Q: The target is a glycoside hydrolase family 88 protein from Micromonospora chalcea, with this sequence: MYAARWDEDRGELDRPGPWGTGNGWVVAGIARALRLAPEWPGPLRAELAGHAEEVLTACLAYRGADGLFPDVLDDPAAFREANTAQLLGYAALTGVADGWLPRSWYDVGADLLAAAGRRVDGYGRVTGVSGAPDFAAPGISPEAQACHLLGHAALRSAQDSLSPG

The starting design is a 78-residue minibinder: SIFDEMLDEIKDGLEIVYPDLADRPEERREEIREEFEDLEEEIEEAETPEELAEALRNFNKVFFKEVYKFAEEALEER

Folding the sequences together gives this model.
């Protein structure tokens, strides 16, 4: 199903060396897929939505008191990485906006973006993220800035979907 | 269209977090659209779950590449 660094199929696939951002990209990708193909058969859409909710739920088990995640989810000594929260928040808020996640995910998604928002500096840069190309060190990255803007677009979309017309 | 909604999503995000860049998606709308026309066709023509997954992966790759470009511009201008 999913590849790469979280992929391992060891029964612990949900934590395969399990980079927080890798799992975040899985659910963000599902959210994009569901948005891209509204004409898909309902059973396929339900399967993808179910998988996204399962991954979101599994990742949330690793959220710390700061609302953020370790860079490697099952390594509590890993640094507190902010982009995972943005990716998971994006997926949760998109799911609420598009109707494939229960409305209770709105507060979860908003809280994840707020936690990442506490890492935004005075220039609007998200700090404390895994920076490409050096995935192991906290820093600044275009990936995190991309997720920042997408997360907030999803927040607005979810807010609009919940407002009585 | 899916493409227009996608580009509006990028514009909305920029408007919130990097408002000085908020007009750029519209300035480049048709240029960006050309990159997605074949990708939208691949999604529509997919007949198996495997074909669909690949088409979506390709579309998402290009989508995130475009968002990356705007994010890089924001960082360069800081």
């Amino acid at each position: 199903m999913y590849a790469a660094r979280w992929d391992e199929d060891r029964g612990e696939l949900d934590r395969p060396g399990p980079w927080g951002t890798g799992n975040g990209w899985v659910v963000a990708g599902i959210a994009r897929a569901l948005r891209l193909a509204p004409e898909w058969p309902g059973p396929l859409r339900a399967e993808l939505a179910g998988h996204a909710e399962e991954v979101l739920t599994a990742c949330l088990a690793y959220r710390g008191a700061d609302g953020l995640f370790p860079d490697v989810l099952d390594d509590p000594a890993a640094f507190r990485e902010a982009n995972t929260a943005q990716l998971l928040g994006y997926a949760a808020l998109t799911g609420v906006a598009d109707g494939w996640l229960p409305r209770s995910w709105y507060d979860v998604g908003a809280d994840l973006l707020a936690a990442a928002g506490r890492r935004v500096d005075g220039y609007g840069r998200v700090t404390g993220v895994s920076g490409a190309p050096d995935f192991a060190a906290p820093g600044i990255s275009p990936e995190a800035q991309a997720c920042h803007l997408l997360g907030h677009a999803a927040l607005r979309s979810a807010q609009d979907s919940l407002s009585p017309g | 269209s899916i493409f227009d909604e996608m580009l509006d999503e990028i514009k909305d995000g920029l408007e919130i977090v990097y408002p000085d860049l908020a007009d750029r998606p519209e300035e480049r709308r048709e240029e960006i659209r050309e990159e997605f026309e074949d990708l939208e066709e691949e999604i529509e023509e997919a007949e198996t779950p495997e074909e669909l997954a690949e088409a979506l992966r390709n579309f998402n790759k290009v989508f995130f590449k475009e968002v990356y470009k705007f994010a890089e511009e924001a960082l360069e201008e800081r």

How does it sit on the target?

A: Every structure and every gain, loss or tie described here is a computational estimate, not a measurement. The binder uses its first and third helices. On helix 1, E9 pairs with target R32 and R35, while D12 and E15 pair with target R156. I16, V17 and the loop residue Y18 gather around target H148 and H152. Helix 3 runs from target W40 and L36, past R32 and L150, to P142 and Q145.

Q: Does I2R in the binder weaken or strengthen binding to the target?

A: It is predicted to strengthen it. I2, at the start of helix 1, only rests against target L36. Arginine keeps that contact, hydrogen bonds to the L36 backbone and forms a salt bridge with target E39. A long, positive side chain seems well suited to this partly acidic edge. This mutant becomes the parent, the design on which further substitutions are made.

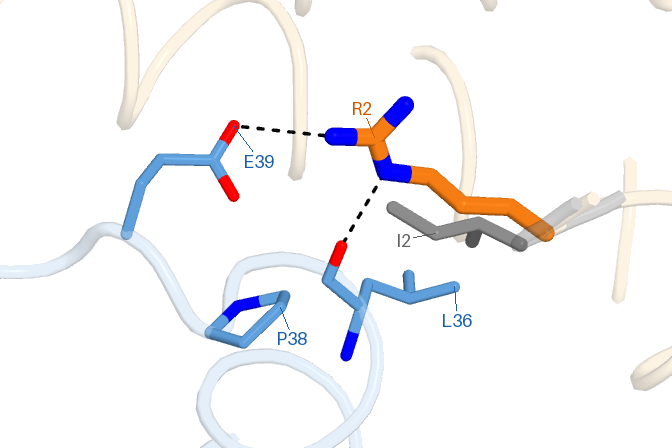
I2R beside target L36, P38 and E39, with the old side chain gray, the new one orange and the target's residues blue. Here and below, any dashes link polar atoms that lie close in one sampled model; the text counts only contacts that most of the models share.

Q: How would you characterise the impact of L56V/V67A on the bound state?

A: The modelled bound state is stabilised. Both substitutions shrink side chains on helix 3. L56 touches target L36, A37 and W40, whereas valine sits against A33 and L36. A67 only grazes target A146, L149 and L150, where valine packed, and binder Y68 gains contact with A146. Less bulk may let the helix settle better, though neither substitution can be credited alone. Both are carried forward.

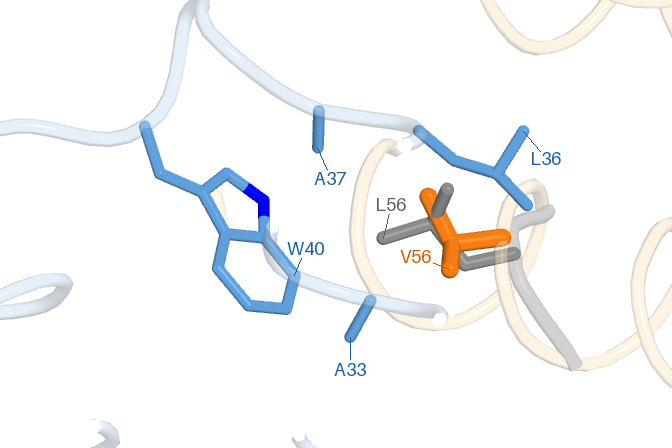
L56V with target A33, L36, A37 and W40.

Q: Is the R2H/I10V mutant a stronger or weaker binder than the parent?

A: Weaker, by prediction. Histidine keeps the backbone hydrogen bond to target L36 and adds contact with P38, but loses the salt bridge to E39. Position 10 on helix 1 only brushes target L149 and L150 either way. The lost charge pair is the likelier cause, and the parent stays.

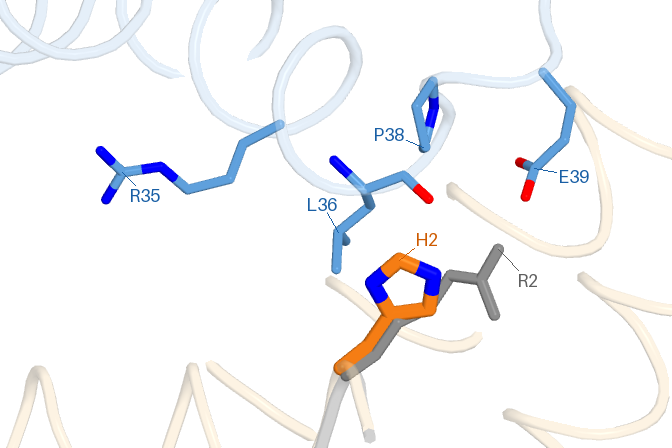
R2H with target R35, L36, P38 and E39.

Q: Is this binder improved by V56K/F64Y/A71P?

A: It appears not; predicted binding worsens sharply. K56 trades nonpolar packing for a salt bridge with target E39, and binder R2 loses its own bridge to that residue. Y64 keeps target W25 but loses R32 and L150. P71 loses target P142 and A146 while picking up L149, and proline tends to distort a helix. Any of these could contribute, and none is kept.

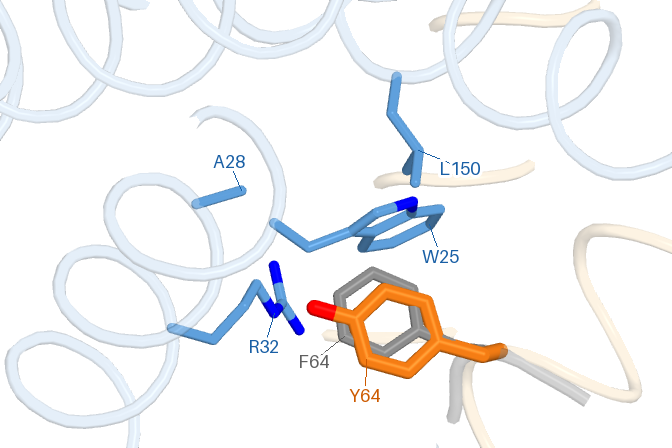
F64Y with target W25, A28, R32 and L150.

Q: Does E15K/Y68W weaken or strengthen binding?

A: The prediction is that it weakens it. Reversing the charge at binder position 15 removes the salt bridge to target R156. Y68 packs against target E143 and A146, but tryptophan hardly engages them despite its size. Both substitutions give up contacts, and the parent is unchanged.

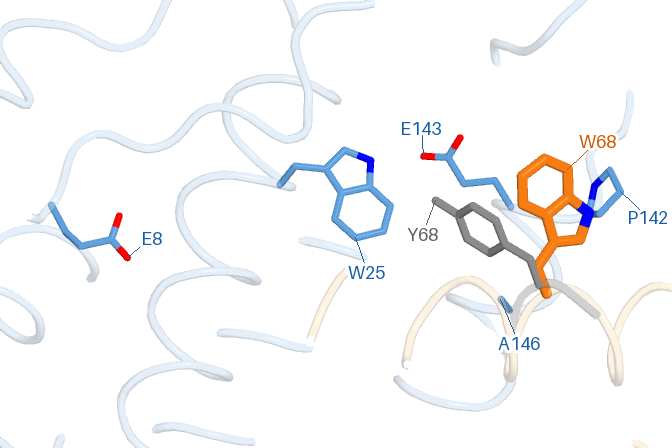
Y68W with target W25, P142, E143 and A146.

Q: What does L52F/Y68I/A71G do to the bound state?

A: It stabilises it in the model. F52 keeps leucine's contacts with target A37 and W40, now using an aromatic ring. I68 lies on target P142 and E143, and G71 largely withdraws from P142, Q145 and A146. Elsewhere, binder Y18 gains packing on target Q145, F64 on A28 and A67 on L150. Trimming this end of helix 3 plausibly lets its neighbours fit more closely. All three pass into the new parent.

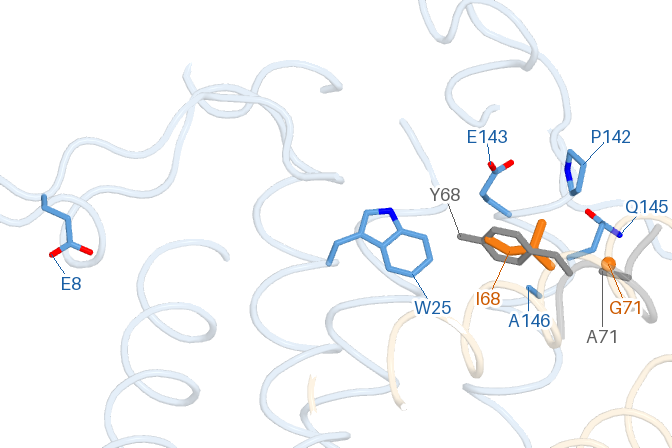
Y68I and A71G with target P142, E143, Q145 and A146.

Q: Is V56L/N60W a stronger or weaker binder than the parent?

A: It is expected to be weaker. L56 reaches target A37 and W40 again, and W60 spreads from target R32 onto W25 and G29. However, binder F64 loses its contacts with target A28 and R32. The added bulk may crowd out a well-placed neighbour, so the parent stays.

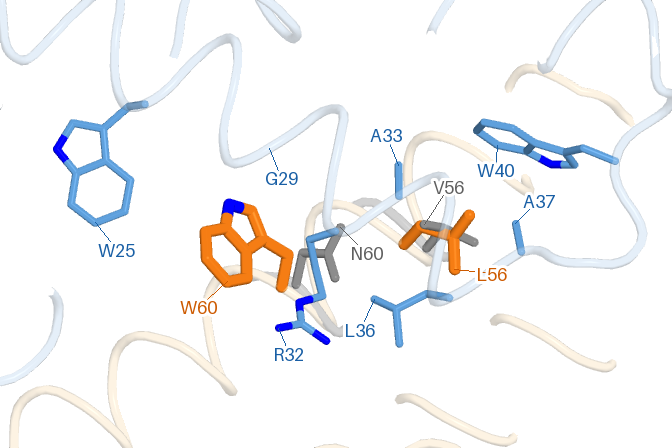
N60W and V56L with target W25, G29, R32, A33, L36, A37 and W40.

Q: Is the binder improved by L39A/I68Y/G71A?

A: Apparently not; computed binding worsens. Binder position 39, on helix 2, has no lasting target contact in either form. The other substitutions restore starting residues: Y68 touches the same target residues as isoleucine, and A71 packs on Q145 and A146. Although E15 regains its bridge to target R156, binder Y18, F64 and L75 lose packing on target Q145, A28 and S141 respectively. This fits a preference for less bulk here, though L39A could also disturb the binder's fold. The mutant is dropped.

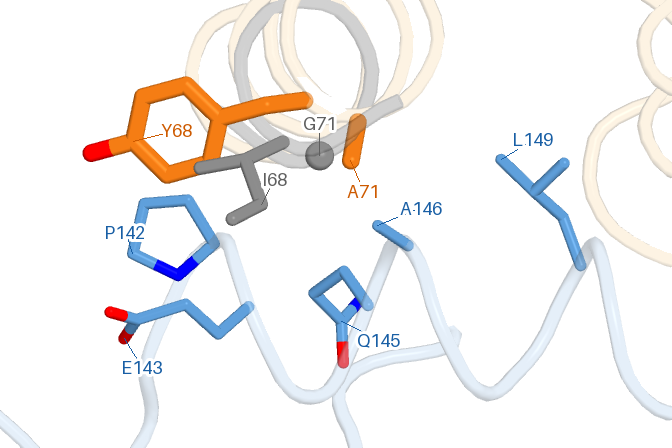
I68Y and G71A with target P142, E143, Q145, A146 and L149.

Q: Does E9Y/F59M weaken or strengthen binding?

A: Neither; predicted binding is about steady. Y9 gives up the salt bridges to target R32 and R35, packs among R35, Y90, L150, A153 and A154, and hydrogen bonds to the A154 backbone. Binder E5 takes over the pairing with R35. M59 touches target L36 just as phenylalanine does. Gains and losses may cancel, and the parent is retained.

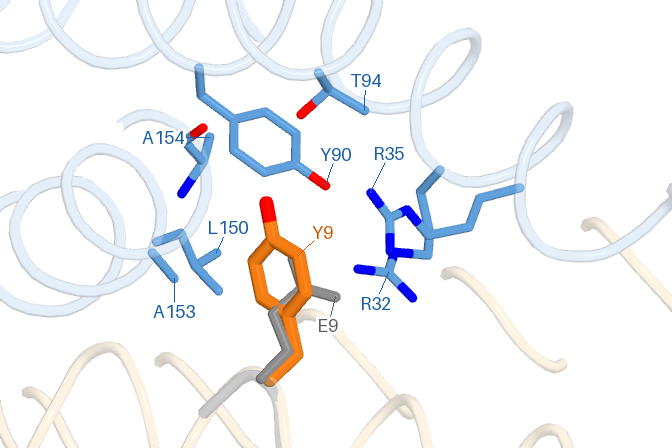
E9Y with target R32, R35, Y90, L150, A153 and A154.

Q: How would you characterise the impact of F70M/G71S on the bound state?

A: The computed bound state is destabilised. M70 loses phenylalanine's faint contact with target L149. S71 hydrogen bonds to the backbone of target Q145 and A146, but binder L14 loses its packing on L149, and Y18 its packing on Q145 and H148. Even a small side chain at 71 may get in the way, although F70M could share the blame. Neither is kept.

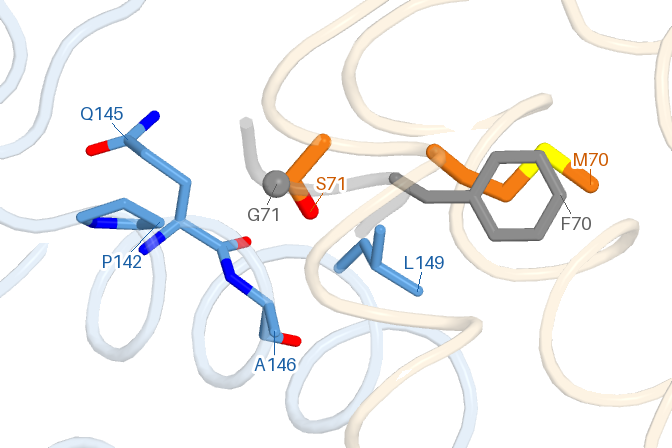
G71S and F70M with target P142, Q145, A146 and L149.

Q: Is F59H/A67R/E72D stronger or weaker than the parent?

A: Much weaker, according to the prediction. These helix 3 positions still touch target L36, L150 and P142 respectively, so the contacts do not explain the drop. One possibility is that polar histidine and charged arginine are costly to bury against leucines. The parent stays.

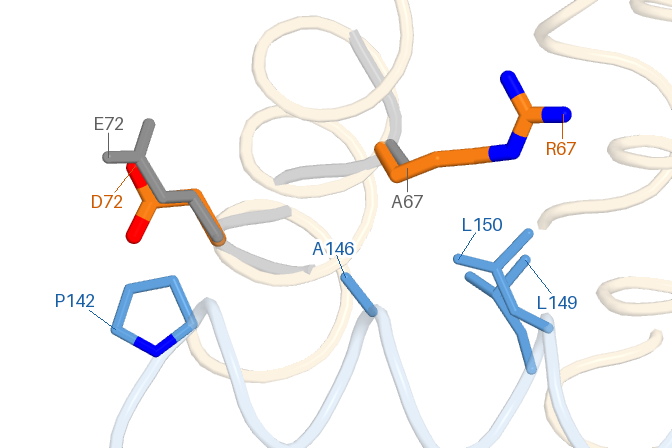
A67R and E72D with target P142, A146, L149 and L150.

Q: Is the binder improved by M6Q/N60A?

A: It appears so in the model. M6 on helix 1 scarcely reaches target R32, whereas glutamine hydrogen bonds to it and packs on both R32 and L36. A60 keeps asparagine's contact with R32 using less bulk. Binder V56 now also reaches target A37 and W40, and F64 reaches Y90. A polar partner for the arginine and a closer fit may both help. The pair is carried forward.

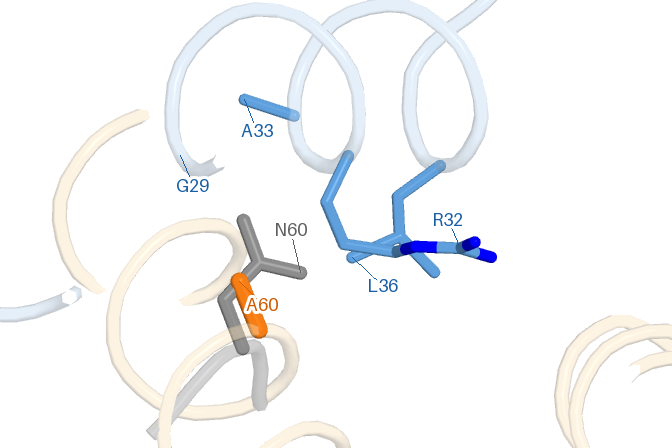
N60A with target G29, R32, A33 and L36.

Q: Does F52Y weaken or strengthen binding?

A: Neither; it is predicted to hold about level. Tyrosine keeps the ring against target A37 and W40 and replaces packing on E39 with a hydrogen bond. That bond may only repay the cost of taking the polar groups out of water. The parent keeps F52.

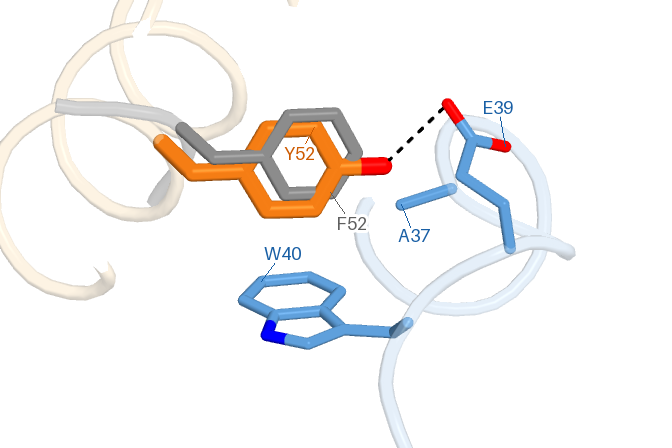
F52Y with target A37, E39 and W40.

Q: What is the impact of R2I/G13Q on the bound state?

A: It is predicted to be greatly destabilised, and the placement is too uncertain for new contacts to be read. Isoleucine cannot make arginine's polar links to target L36 and E39. G13 on helix 1 lies close to target L149 and A153, where glutamine may not fit. The starting design docks with I2, which casts suspicion on G13Q without isolating it. Both are discarded.

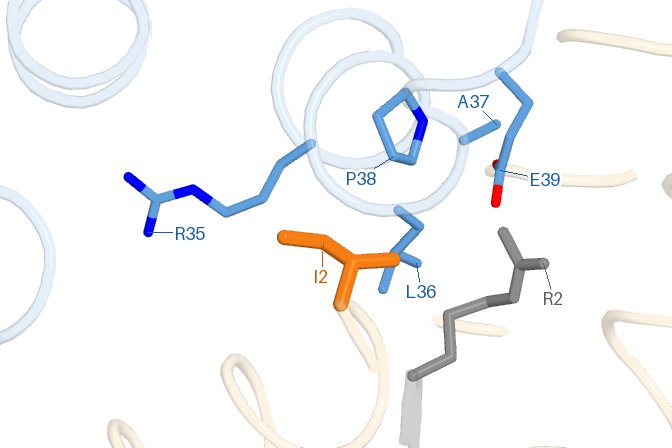
R2I with target R35, L36, A37, P38 and E39.

Q: Is L14I/I68V/L75Y a stronger or weaker binder than the parent?

A: Weaker, as modelled. I14 still touches target L149, and V68 still touches P142, E143 and A146. The clearest change is near the end of helix 3, where L75 nestles among target R125, I140, S141, P142 and Q145, but tyrosine keeps only I140. The flat ring probably suits that site poorly, and the parent stands.

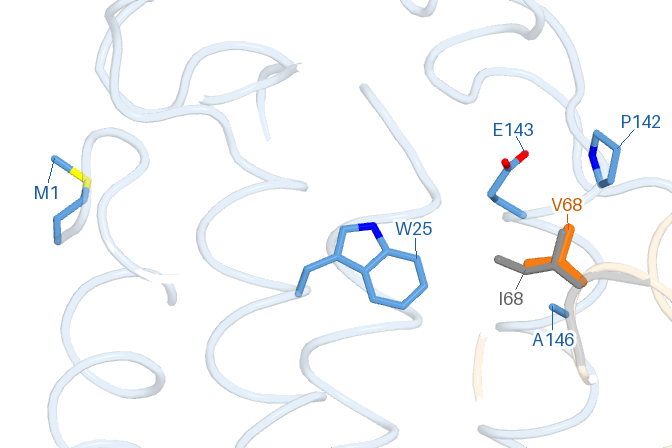
I68V with target W25, P142, E143 and A146.

Q: Is the binder improved by F52L/F70R/E72Q?

A: It appears not; predicted binding falls. L52 keeps target W40 but loses A37 and E39, and binder V56 also loses A37. R70 only skims target L149 and Q72 stays on P142, much as before. The contacts point to the missing ring at 52, though the charge changes may matter too. None is adopted.

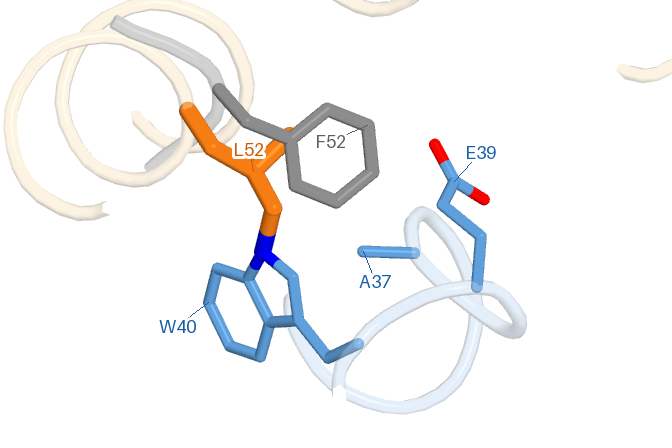
F52L with target A37, E39 and W40.

Q: Does R28N/F59M weaken or strengthen binding?

A: It weakens predicted binding greatly, and the binder shifts on the target. Binder position 28, on helix 2, makes no lasting target contact before or after. M59 moves from target L36 to G29 and A33, and binder F52 loses target A37, E39 and W40. F59M was tolerated alongside E9Y in an earlier parent, so R28N or the changed surroundings may be involved; the contacts cannot settle it. The parent stays.

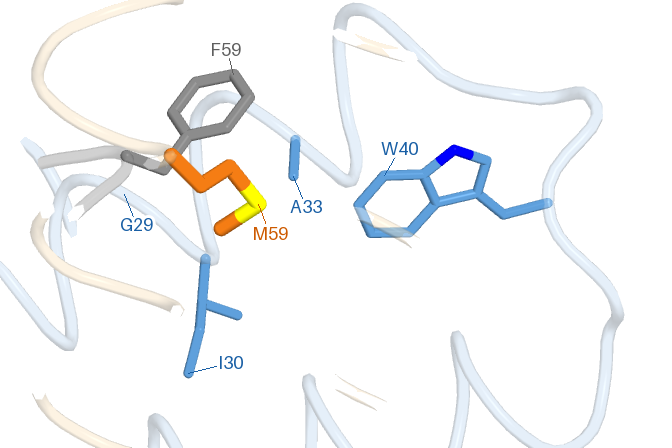
F59M with target G29, I30, A33 and W40, with the old binder laid onto the new pose.

Q: Which design comes out best overall?

A: The parent carrying I2R/M6Q/L52F/L56V/N60A/V67A/Y68I/A71G. It is predicted to bind far better than the starting design, with a confidently modelled interface. Its sequence is: SRFDEQLDEIKDGLEIVYPDLADRPEERREEIREEFEDLEEEIEEAETPEEFAEAVRNFAKVFFKEAIKFGEEALEER

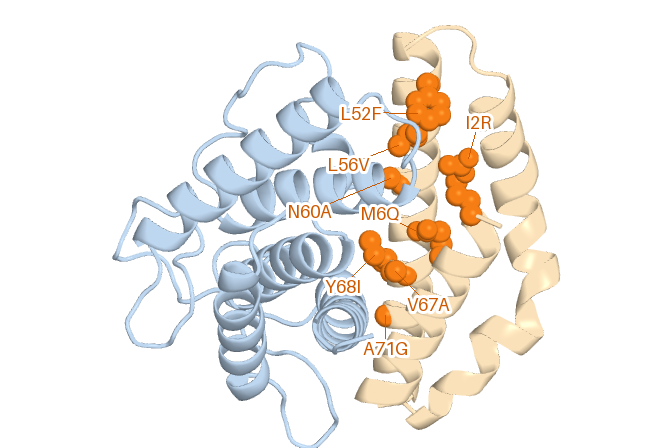
The whole final complex, with the target pale blue, the binder pale orange and side chains that differ from the start as orange spheres.

Q: What does this target want from a binder?

A: On helix 1, the predictions favor arginine at 2 for target L36 and E39, and glutamine at 6 for R32. Glutamate at 9 pairs with target R32 and R35, though a mutant with tyrosine there does about as well. Binder L14, I16, V17 and Y18 cover the surface around target H148, L149 and H152.

On helix 3, they favor an aromatic ring at 52 against target W40, phenylalanines at 59, 63 and 64 around target L36, R32 and L150, and leucine at 75 beside P142. Between these they favor compact residues: V56, A60, A67, I68 and G71. Most of these preferences are inferred from substitutions made together.

The predictions argue against losing the charge at 2, adding bulk at 13, 56, 60 or 71, putting large rings at 68 or 75, and placing strongly polar groups at 59 or 67. A new contact seems worthwhile only when neighbouring residues can keep their fit.